# Substitutions in a minibinder against holo-[acyl-carrier-protein] synthase

The starting design was a helical minibinder of 70 residues, lying across the helices and a glycine-rich loop of holo-[acyl-carrier-protein] synthase from Shewanella baltica. All structures and binding outcomes described here were computed by a predictive model, not measured.

Target sequence: MAIVGLGTDIVEIERIQAHVARAGDKLAKRVLTEAELAIYTGHSQPSRYLAKRFAAKEAAAKALGTGIGRGVSFQHIHIGNNEDGAPTIHFTEGALARLQQLKATVGHISIADEKSYAIATVIIESQ

Starting design: DEEKRKYLRIILKNAGYTEKMIKENVEYYLKNLDKKESQENLFTFGVVYAKSDEELAAFQMAIFGDPNDQ

Here is the predicted structure of the unmutated complex.
């Protein structure tokens, strides 16, 4: 078992809030999967939710070694929560193909936020 | 293409990409700039990672051109 990828990303929440105020849900629709978008629209702090998910997906794409693009889409990266409320990460389509190319089987994620920033870290491990 | 490369590098560096990833992604986006998904990704990156409204405007002009040029 080895760590084959590591990525982190930090996002200023105010930049997300400002964009949502000016342009509505365009950013959310680009970044979030359908399931995540449903949670976003009912969320008590939607811009903070979006910032956390954006940071999470960028961290994941960096961990995969590509960044977003090059066959890896925001829509291929799925962020959820387990029974204890801890964040989880799953890959589909092009992101899954990249995960398999690295001979990796699982990703792990941690997400934190403060007043102004959301940060996420993703590790990818082979088994 | 030199101006596009300049602003792609600025935004990806702001996003915390390594030099290797910046180099690879700049070449990718230059080759795929006509694709909708690439345009949407770059628009998103500009919004989130530009350090100021002035930098965002410069990035958008370099990558997308004048929005009124149809």
């Amino acid at each position: 078992m080895a760590i084959v990828g590591l990525g982190t990303d930090i996002v200023e929440i105010e930049r997300i809030q400002a964009h949502v105020a000016r342009a509505g849900d365009k950013l959310a629709k680009r970044v979030l999967t359908e399931a995540e978008l449903a949670i976003y629209t009912g969320h008590s702090q939607p811009s903070r939710y979006l910032a956390k998910r954006f940071a999470a997906k960028e961290a994941a794409a960096k961990a995969l070694g590509t960044g977003i693009g090059r066959g890896v889409s925001f829509q291929h990266i799925h962020i959820g929560n387990n029974e204890d409320g801890a964040p989880t990460i799953h890959f589909t389509e092009g992101a899954l193909a990249r995960l398999q190319q690295l001979k990796a089987t699982v990703g792990h994620i941690s997400i934190a936020d403060e007043k102004s920033y959301a940060i996420a870290t993703v590790i990818i491990e082979s088994q | 293409d030199e101006e596009k490369r300049k602003y792609l590098r600025i935004i990806l560096k702001n996003a915390g990409y390594t030099e290797k990833m910046i180099k690879e992604n700049v070449e990718y986006y230059l080759k795929n700039l006509d694709k909708k998904e690439s345009q949407e990704n770059l628009f998103t990156f500009g919004v989130v990672y530009a350090k100021s409204d002035e930098e965002l405007a410069a990035f958008q002009m370099a990558i997308f051109g004048d929005p009124n040029d149809q």

Binder helix 3 rested F43, T44, F45, V47, V48 and Y49 against a surface that included target H19, L27, F54, I68 and F74. Binder helix 2 ran along the target loop from G65 to R70, while binder Y17, just before that helix, reached target E58, K62, G67 and I68. Each trial was made from, and compared with, the best design so far, called the baseline.

## Trial 1: M21→Y + E40→S

The predicted effect of M21→Y + E40→S was strongly negative. Binder M21 in helix 2 had nestled against target K62 and G65, whereas binder E40 in helix 3 only grazed target R30. The variant could not be placed reliably. A rigid ring may not fit where the flexible methionine lay, although the pairing left the cause open.

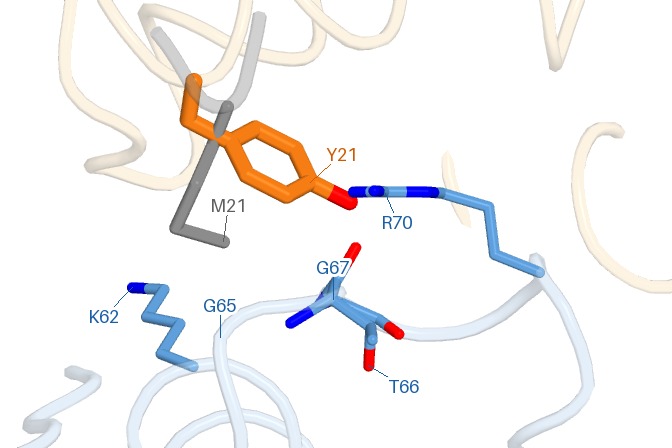
M21→Y laid onto the earlier pose near target K62, G65 and T66, with the old side chain gray, the new one orange and target residues blue. Here and below, any dashes link polar atoms that lie close in one sampled model; the text counts only contacts that most of the models share.

## Trial 2: Y29→Q + N41→L

With Y29→Q + N41→L, the design performed about like the baseline in silico. In helix 2, glutamine lost the hydrogen bond from binder Y29 to the backbone of target I68. In helix 3, leucine settled against the hydrophobic target residues I68 and F74, which asparagine had hardly reached. Loss and gain may have cancelled, or both may have been small.

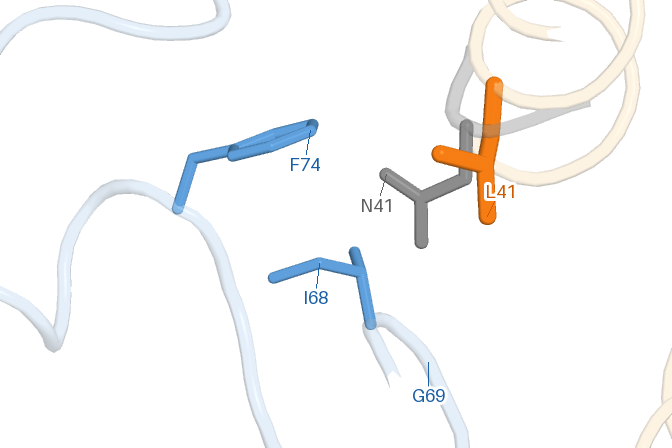
N41→L beside target I68, G69 and F74.

## Trial 3: F43→Y + D69→Y

F43→Y + D69→Y outperformed the baseline in silico by a wide margin, and both substitutions were carried forward. Binder F43 in helix 3 had leaned on target H19 and R30. Tyrosine kept the ring against H19, added a hydrogen bond to it and reached target K26, while binder E37, E40 and N41 gained polar contacts with R30. Position 69, in the binder's tail, had no lasting contact before or after, so Y43 was the likelier contributor.

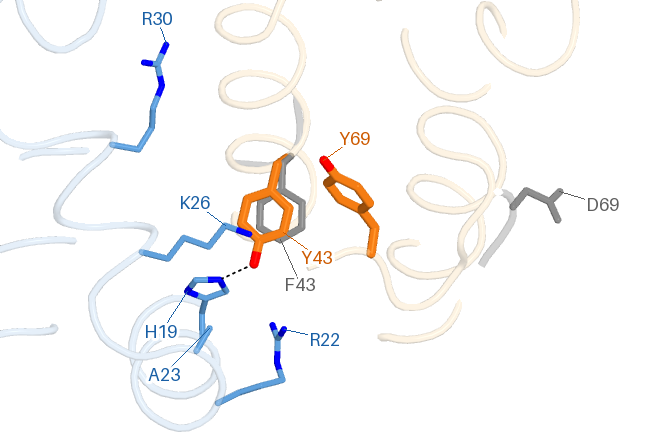
F43→Y + D69→Y, shown with target H19, K26 and R30.

## Trial 4: V47→A

V47→A had an essentially neutral predicted effect. Alanine preserved this helix 3 position's contact with target H19, but its backbone hydrogen bond to target R15 disappeared, and binder V48 picked up target I16. The valine's extra bulk seemed dispensable, though removing it brought no advantage.

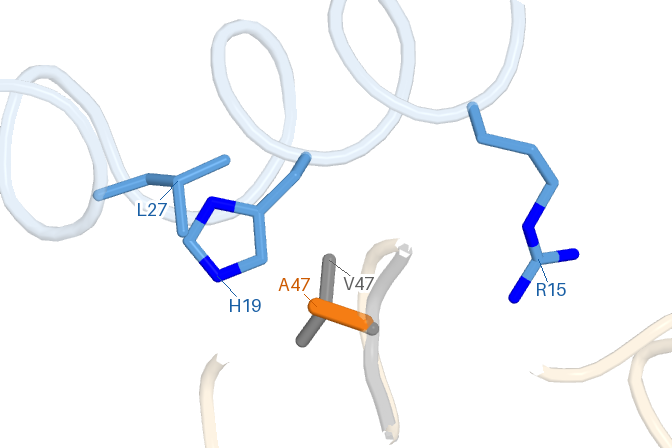
V47→A among target R15, H19 and L27.

## Trial 5: E40→D

The E40→D variant was expected to bind about as well as the baseline. The shorter acid still formed a salt bridge with target R30, suggesting that either length could serve. Binder E37 and N41 lost their bonds to that arginine, while binder Y43 came to rest against it.

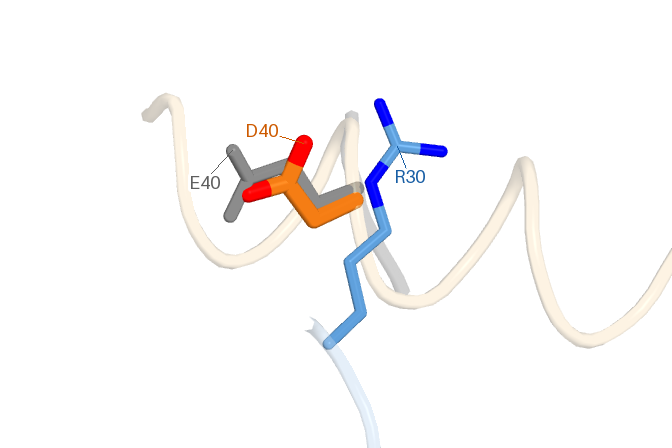
E40→D next to target R30.

## Trial 6: Y29→F + Y43→F

Y29→F + Y43→F underperformed in silico. Removing the hydroxyls cost binder position 29 its hydrogen bond to the target I68 backbone, and position 43 its hydrogen bond to target H19 along with its contact with target K26. Since the bond to I68 had been lost without net harm in trial 2, the hydroxyl of binder Y43 probably mattered more.

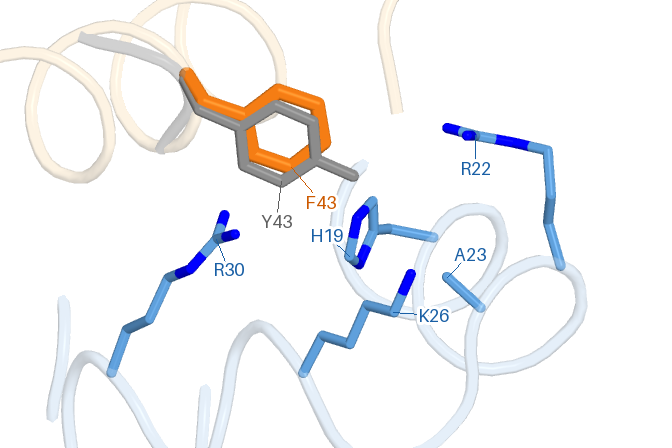
Y43→F with target H19, K26 and R30.

## Trial 7: N41→W + L56→D

A weaker binder was expected from N41→W + L56→D. Tryptophan gave up the asparagine's hydrogen bond to target R30 and spread over target I68, G69, S73 and F74. In binder helix 4, aspartate turned a glancing contact with target R15 into a salt bridge. However, binder E37, Y43 and T44 lost contact with target R30, K26 and F74, respectively, so the bulky indole may have unsettled helix 3.

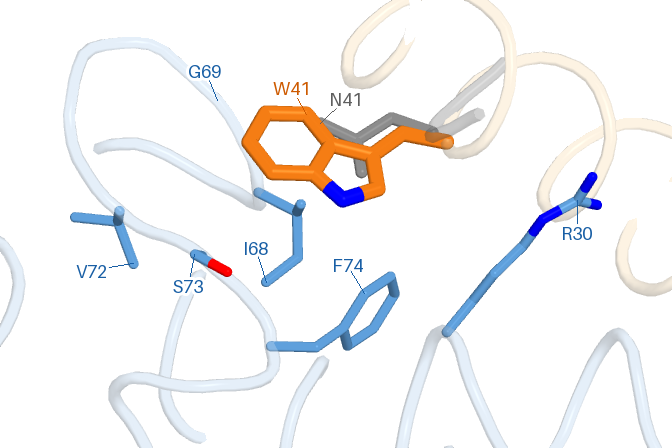
N41→W amid target R30, I68, S73 and F74.

## Trial 8: Y17→Q + Y28→K

For Y17→Q + Y28→K, the predicted effect was sharply negative. From its loop, binder Y17 had lain against target K62 and G67 and hydrogen-bonded to target E58 and the I68 backbone. Binder Y28 in helix 2 had covered target G69 and R70. No dependable binding mode emerged for the variant. Both flat rings were gone, and lysine may also have been repelled by the arginine.

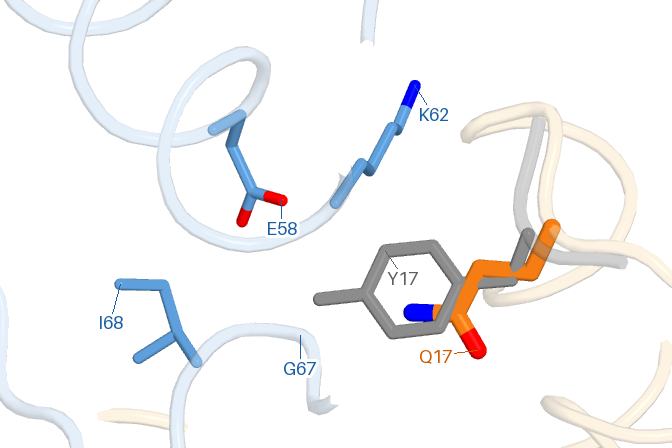
Y17→Q laid onto the earlier pose, with target E58, K62, G67 and I68.

## Trial 9: T44→E

T44→E came out roughly level with the baseline in silico. The threonine, midway along binder helix 3, had touched target L27, F54 and F74. Glutamate kept L27, left the aromatic rings and paired with target R30, which lost its salt bridge to binder E37. The nearby arginine probably made a charge tolerable beside this hydrophobic patch.

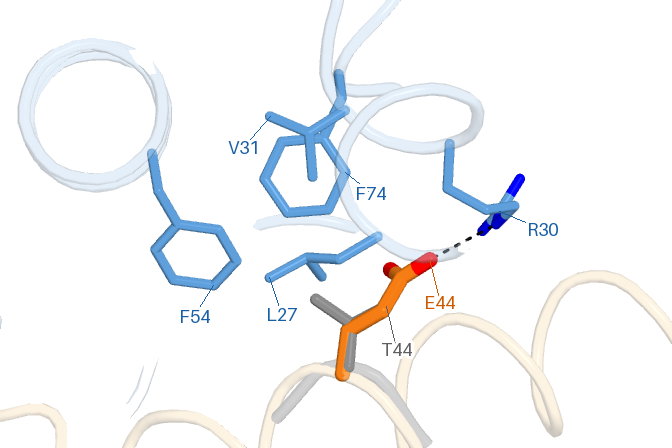
T44→E near target L27, R30, F54 and F74.

## Trial 10: A15→G

The predicted effect of A15→G was positive, and the variant became the baseline. This position in binder helix 1 kept its backbone hydrogen bond to target K62. Elsewhere, binder Y17 gained packing against target E58 and binder N25 against target R70, although binder E37 and N41 lost their bonds to target R30. Glycine permits backbone angles unfavorable for alanine and may have eased the turn toward Y17, but the local contact did not explain the gain.

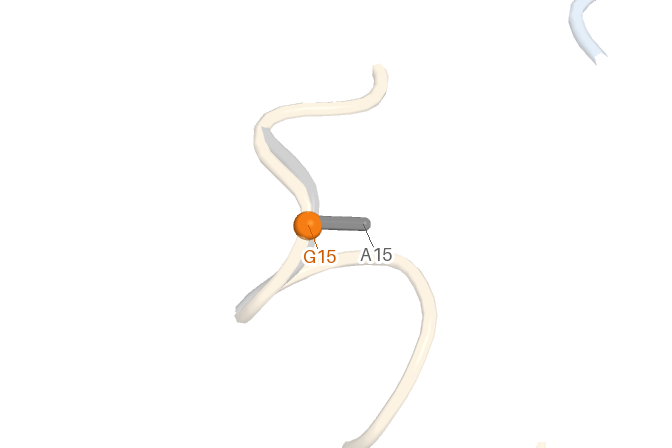
A15→G, with no target residue close enough to be drawn.

## Trial 11: T44→V + S52→D

T44→V + S52→D left predicted binding about where it was. Valine, shaped like threonine but nonpolar, retained target L27, F54 and F74 and added target R30 and V31. Binder loop position 52 stayed at the fringe of target R15. More extensive packing at position 44 apparently offered little.

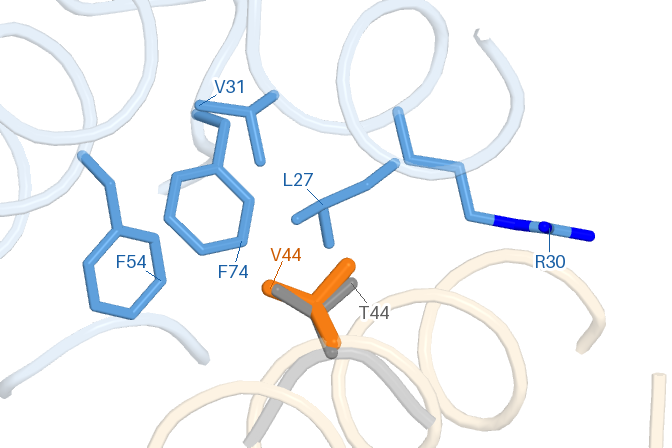
T44→V with target L27, R30, V31, F54 and F74.

## Trial 12: N25→I

N25→I was expected to give a far weaker binder. The asparagine in binder helix 2 had hydrogen-bonded to the backbone of target T66 and rested against target R70. With isoleucine, the complex could not be modelled with any certainty. This substitution was tested alone, and its likely fault was putting a branched hydrocarbon where the target backbone needed a polar partner.

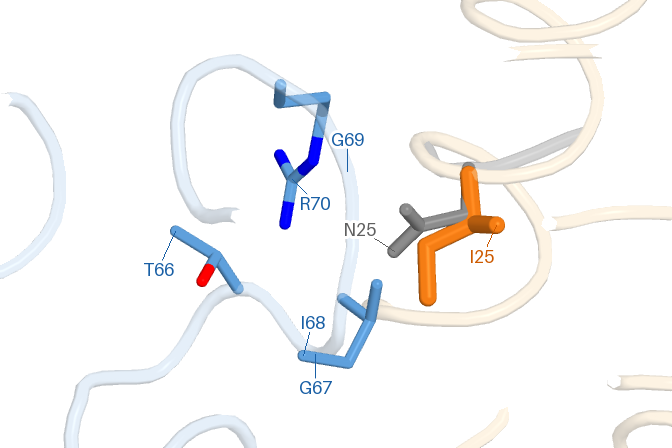
N25→I laid onto the earlier pose, beside the target residues from T66 to R70.

## Trial 13: Y17→Q + A50→I

Y17→Q + A50→I underperformed severely in silico. The binder shifted, and glutamine held none of the tyrosine's contacts with target E58, K62, G67 and I68. Position 50, in the loop after binder helix 3, lost its backbone hydrogen bond to target R15. Together with trial 8, this suggested that binder Y17 was an anchor, though it was never changed alone.

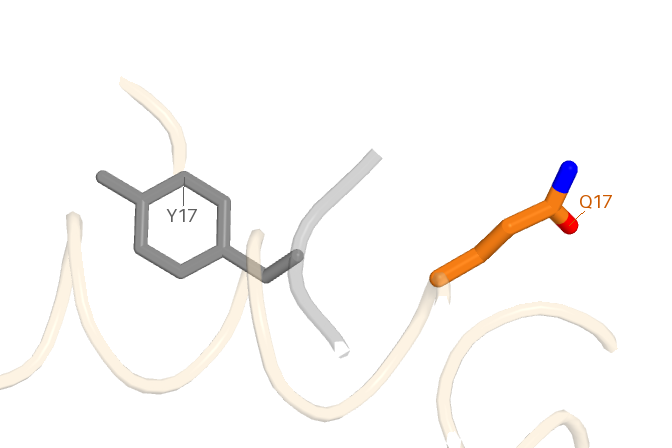
Y17→Q with the old binder laid onto the new pose and no target residue near enough to be drawn.

## Trial 14: Y28→A + N41→R

Y28→A + N41→R had a large negative predicted effect. Alanine lost the ring's hold on target G69 and R70, and the binder moved on the target. Binder position 41, previously at the edge of target I68 and F74, now only brushed target R15. Losing the ring may have loosened helix 2, but a long cation near target R30 could also have been responsible.

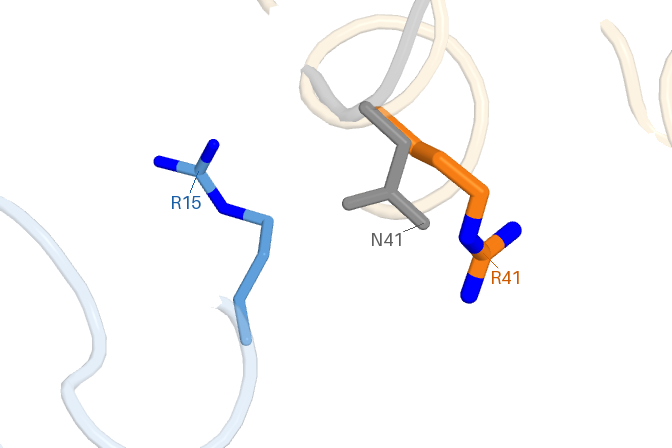
N41→R near target R15, with the old binder laid onto the new pose.

## Trial 15: T44→A + F45→M

The T44→A + F45→M variant was expected to be a stronger binder and became the baseline. Alanine gave up target L27 and F54 but kept target F74. Next to it in helix 3, methionine retained the phenylalanine's contact with target I68 and also reached F74. Binder Y29, E37 and N41 gained packing against target G69, S73 and I68, respectively. A small residue beside a flexible one may have let the binder settle against the target loop, but neither could be credited separately.

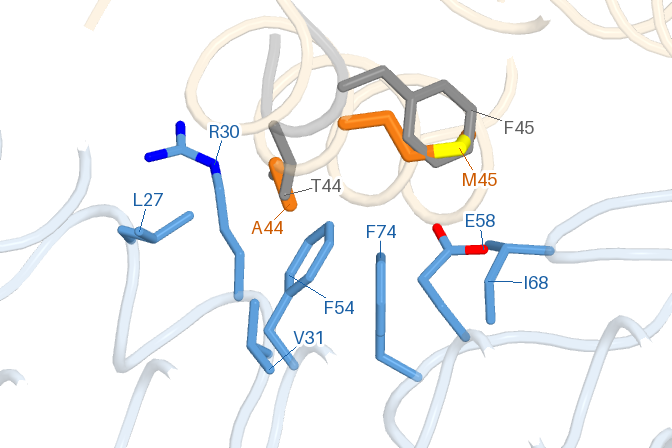
T44→A + F45→M among target L27, F54, I68 and F74.

## Trial 16: E40→D + N41→Q

E40→D + N41→Q made little difference in silico and was not kept. Aspartate added a salt bridge to the existing contact with target R30. Glutamine stayed against target I68 and F74 but lost the asparagine's hydrogen bond to target S73, and binder M45 slipped off F74. The new ion pair may have offset those losses.

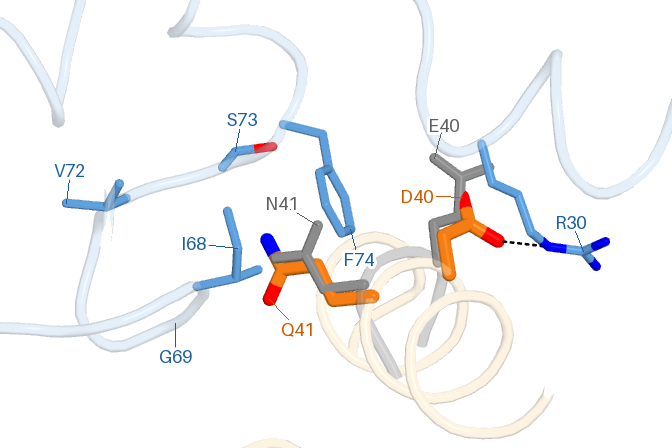
E40→D + N41→Q with target R30, I68, S73 and F74.

## The best design and what the target wants

The best design came from trial 15 and carried A15→G + F43→Y + T44→A + F45→M + D69→Y. It far outperformed the start in silico, and its interface was predicted with confidence.

Final design: DEEKRKYLRIILKNGGYTEKMIKENVEYYLKNLDKKESQENLYAMGVVYAKSDEELAAFQMAIFGDPNYQ

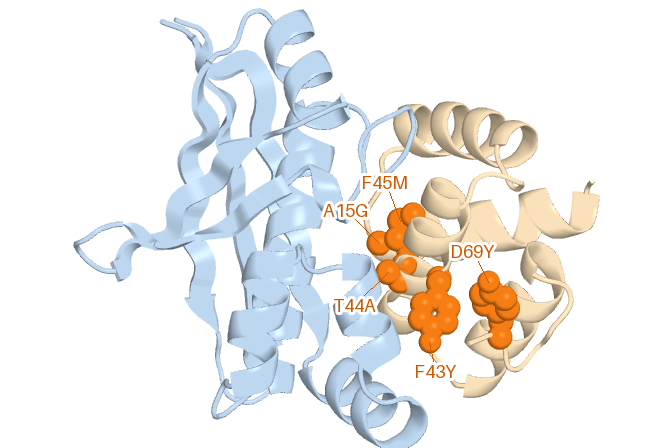
The whole final complex, with the target pale blue, the binder pale orange and side chains that differ from the start as orange spheres.

Along the target's glycine-rich loop, the predictions favored hydrogen bonds to its backbone and side chains able to lie close against it. The clearest case was binder N25, whose small amide met target T66. Paired substitutions also supported keeping tyrosines at binder positions 17 and 28 and methionine at 21. Glycine was preferred to alanine at 15.

On binder helix 3, the predictions favored tyrosine at 43, able to hydrogen-bond to target H19, and alanine at 44 together with methionine at 45, near target F74. Binder V48 and Y49 sat against target F54 in both the starting and final designs but were never varied. Either acid served at binder position 40, opposite target R30, and positions 44 and 47 allowed some latitude.

The changes to avoid, by these predictions, were a branched hydrophobic residue at binder position 25 and, less certainly, loss of the rings at 17 or 28, loss of the hydroxyl at 43, an aromatic ring at 21, or a residue as large as tryptophan or arginine at 41. Added salt bridges and extra packing did not reliably improve predicted binding, which appeared to depend more on preserving the fit along the target loop.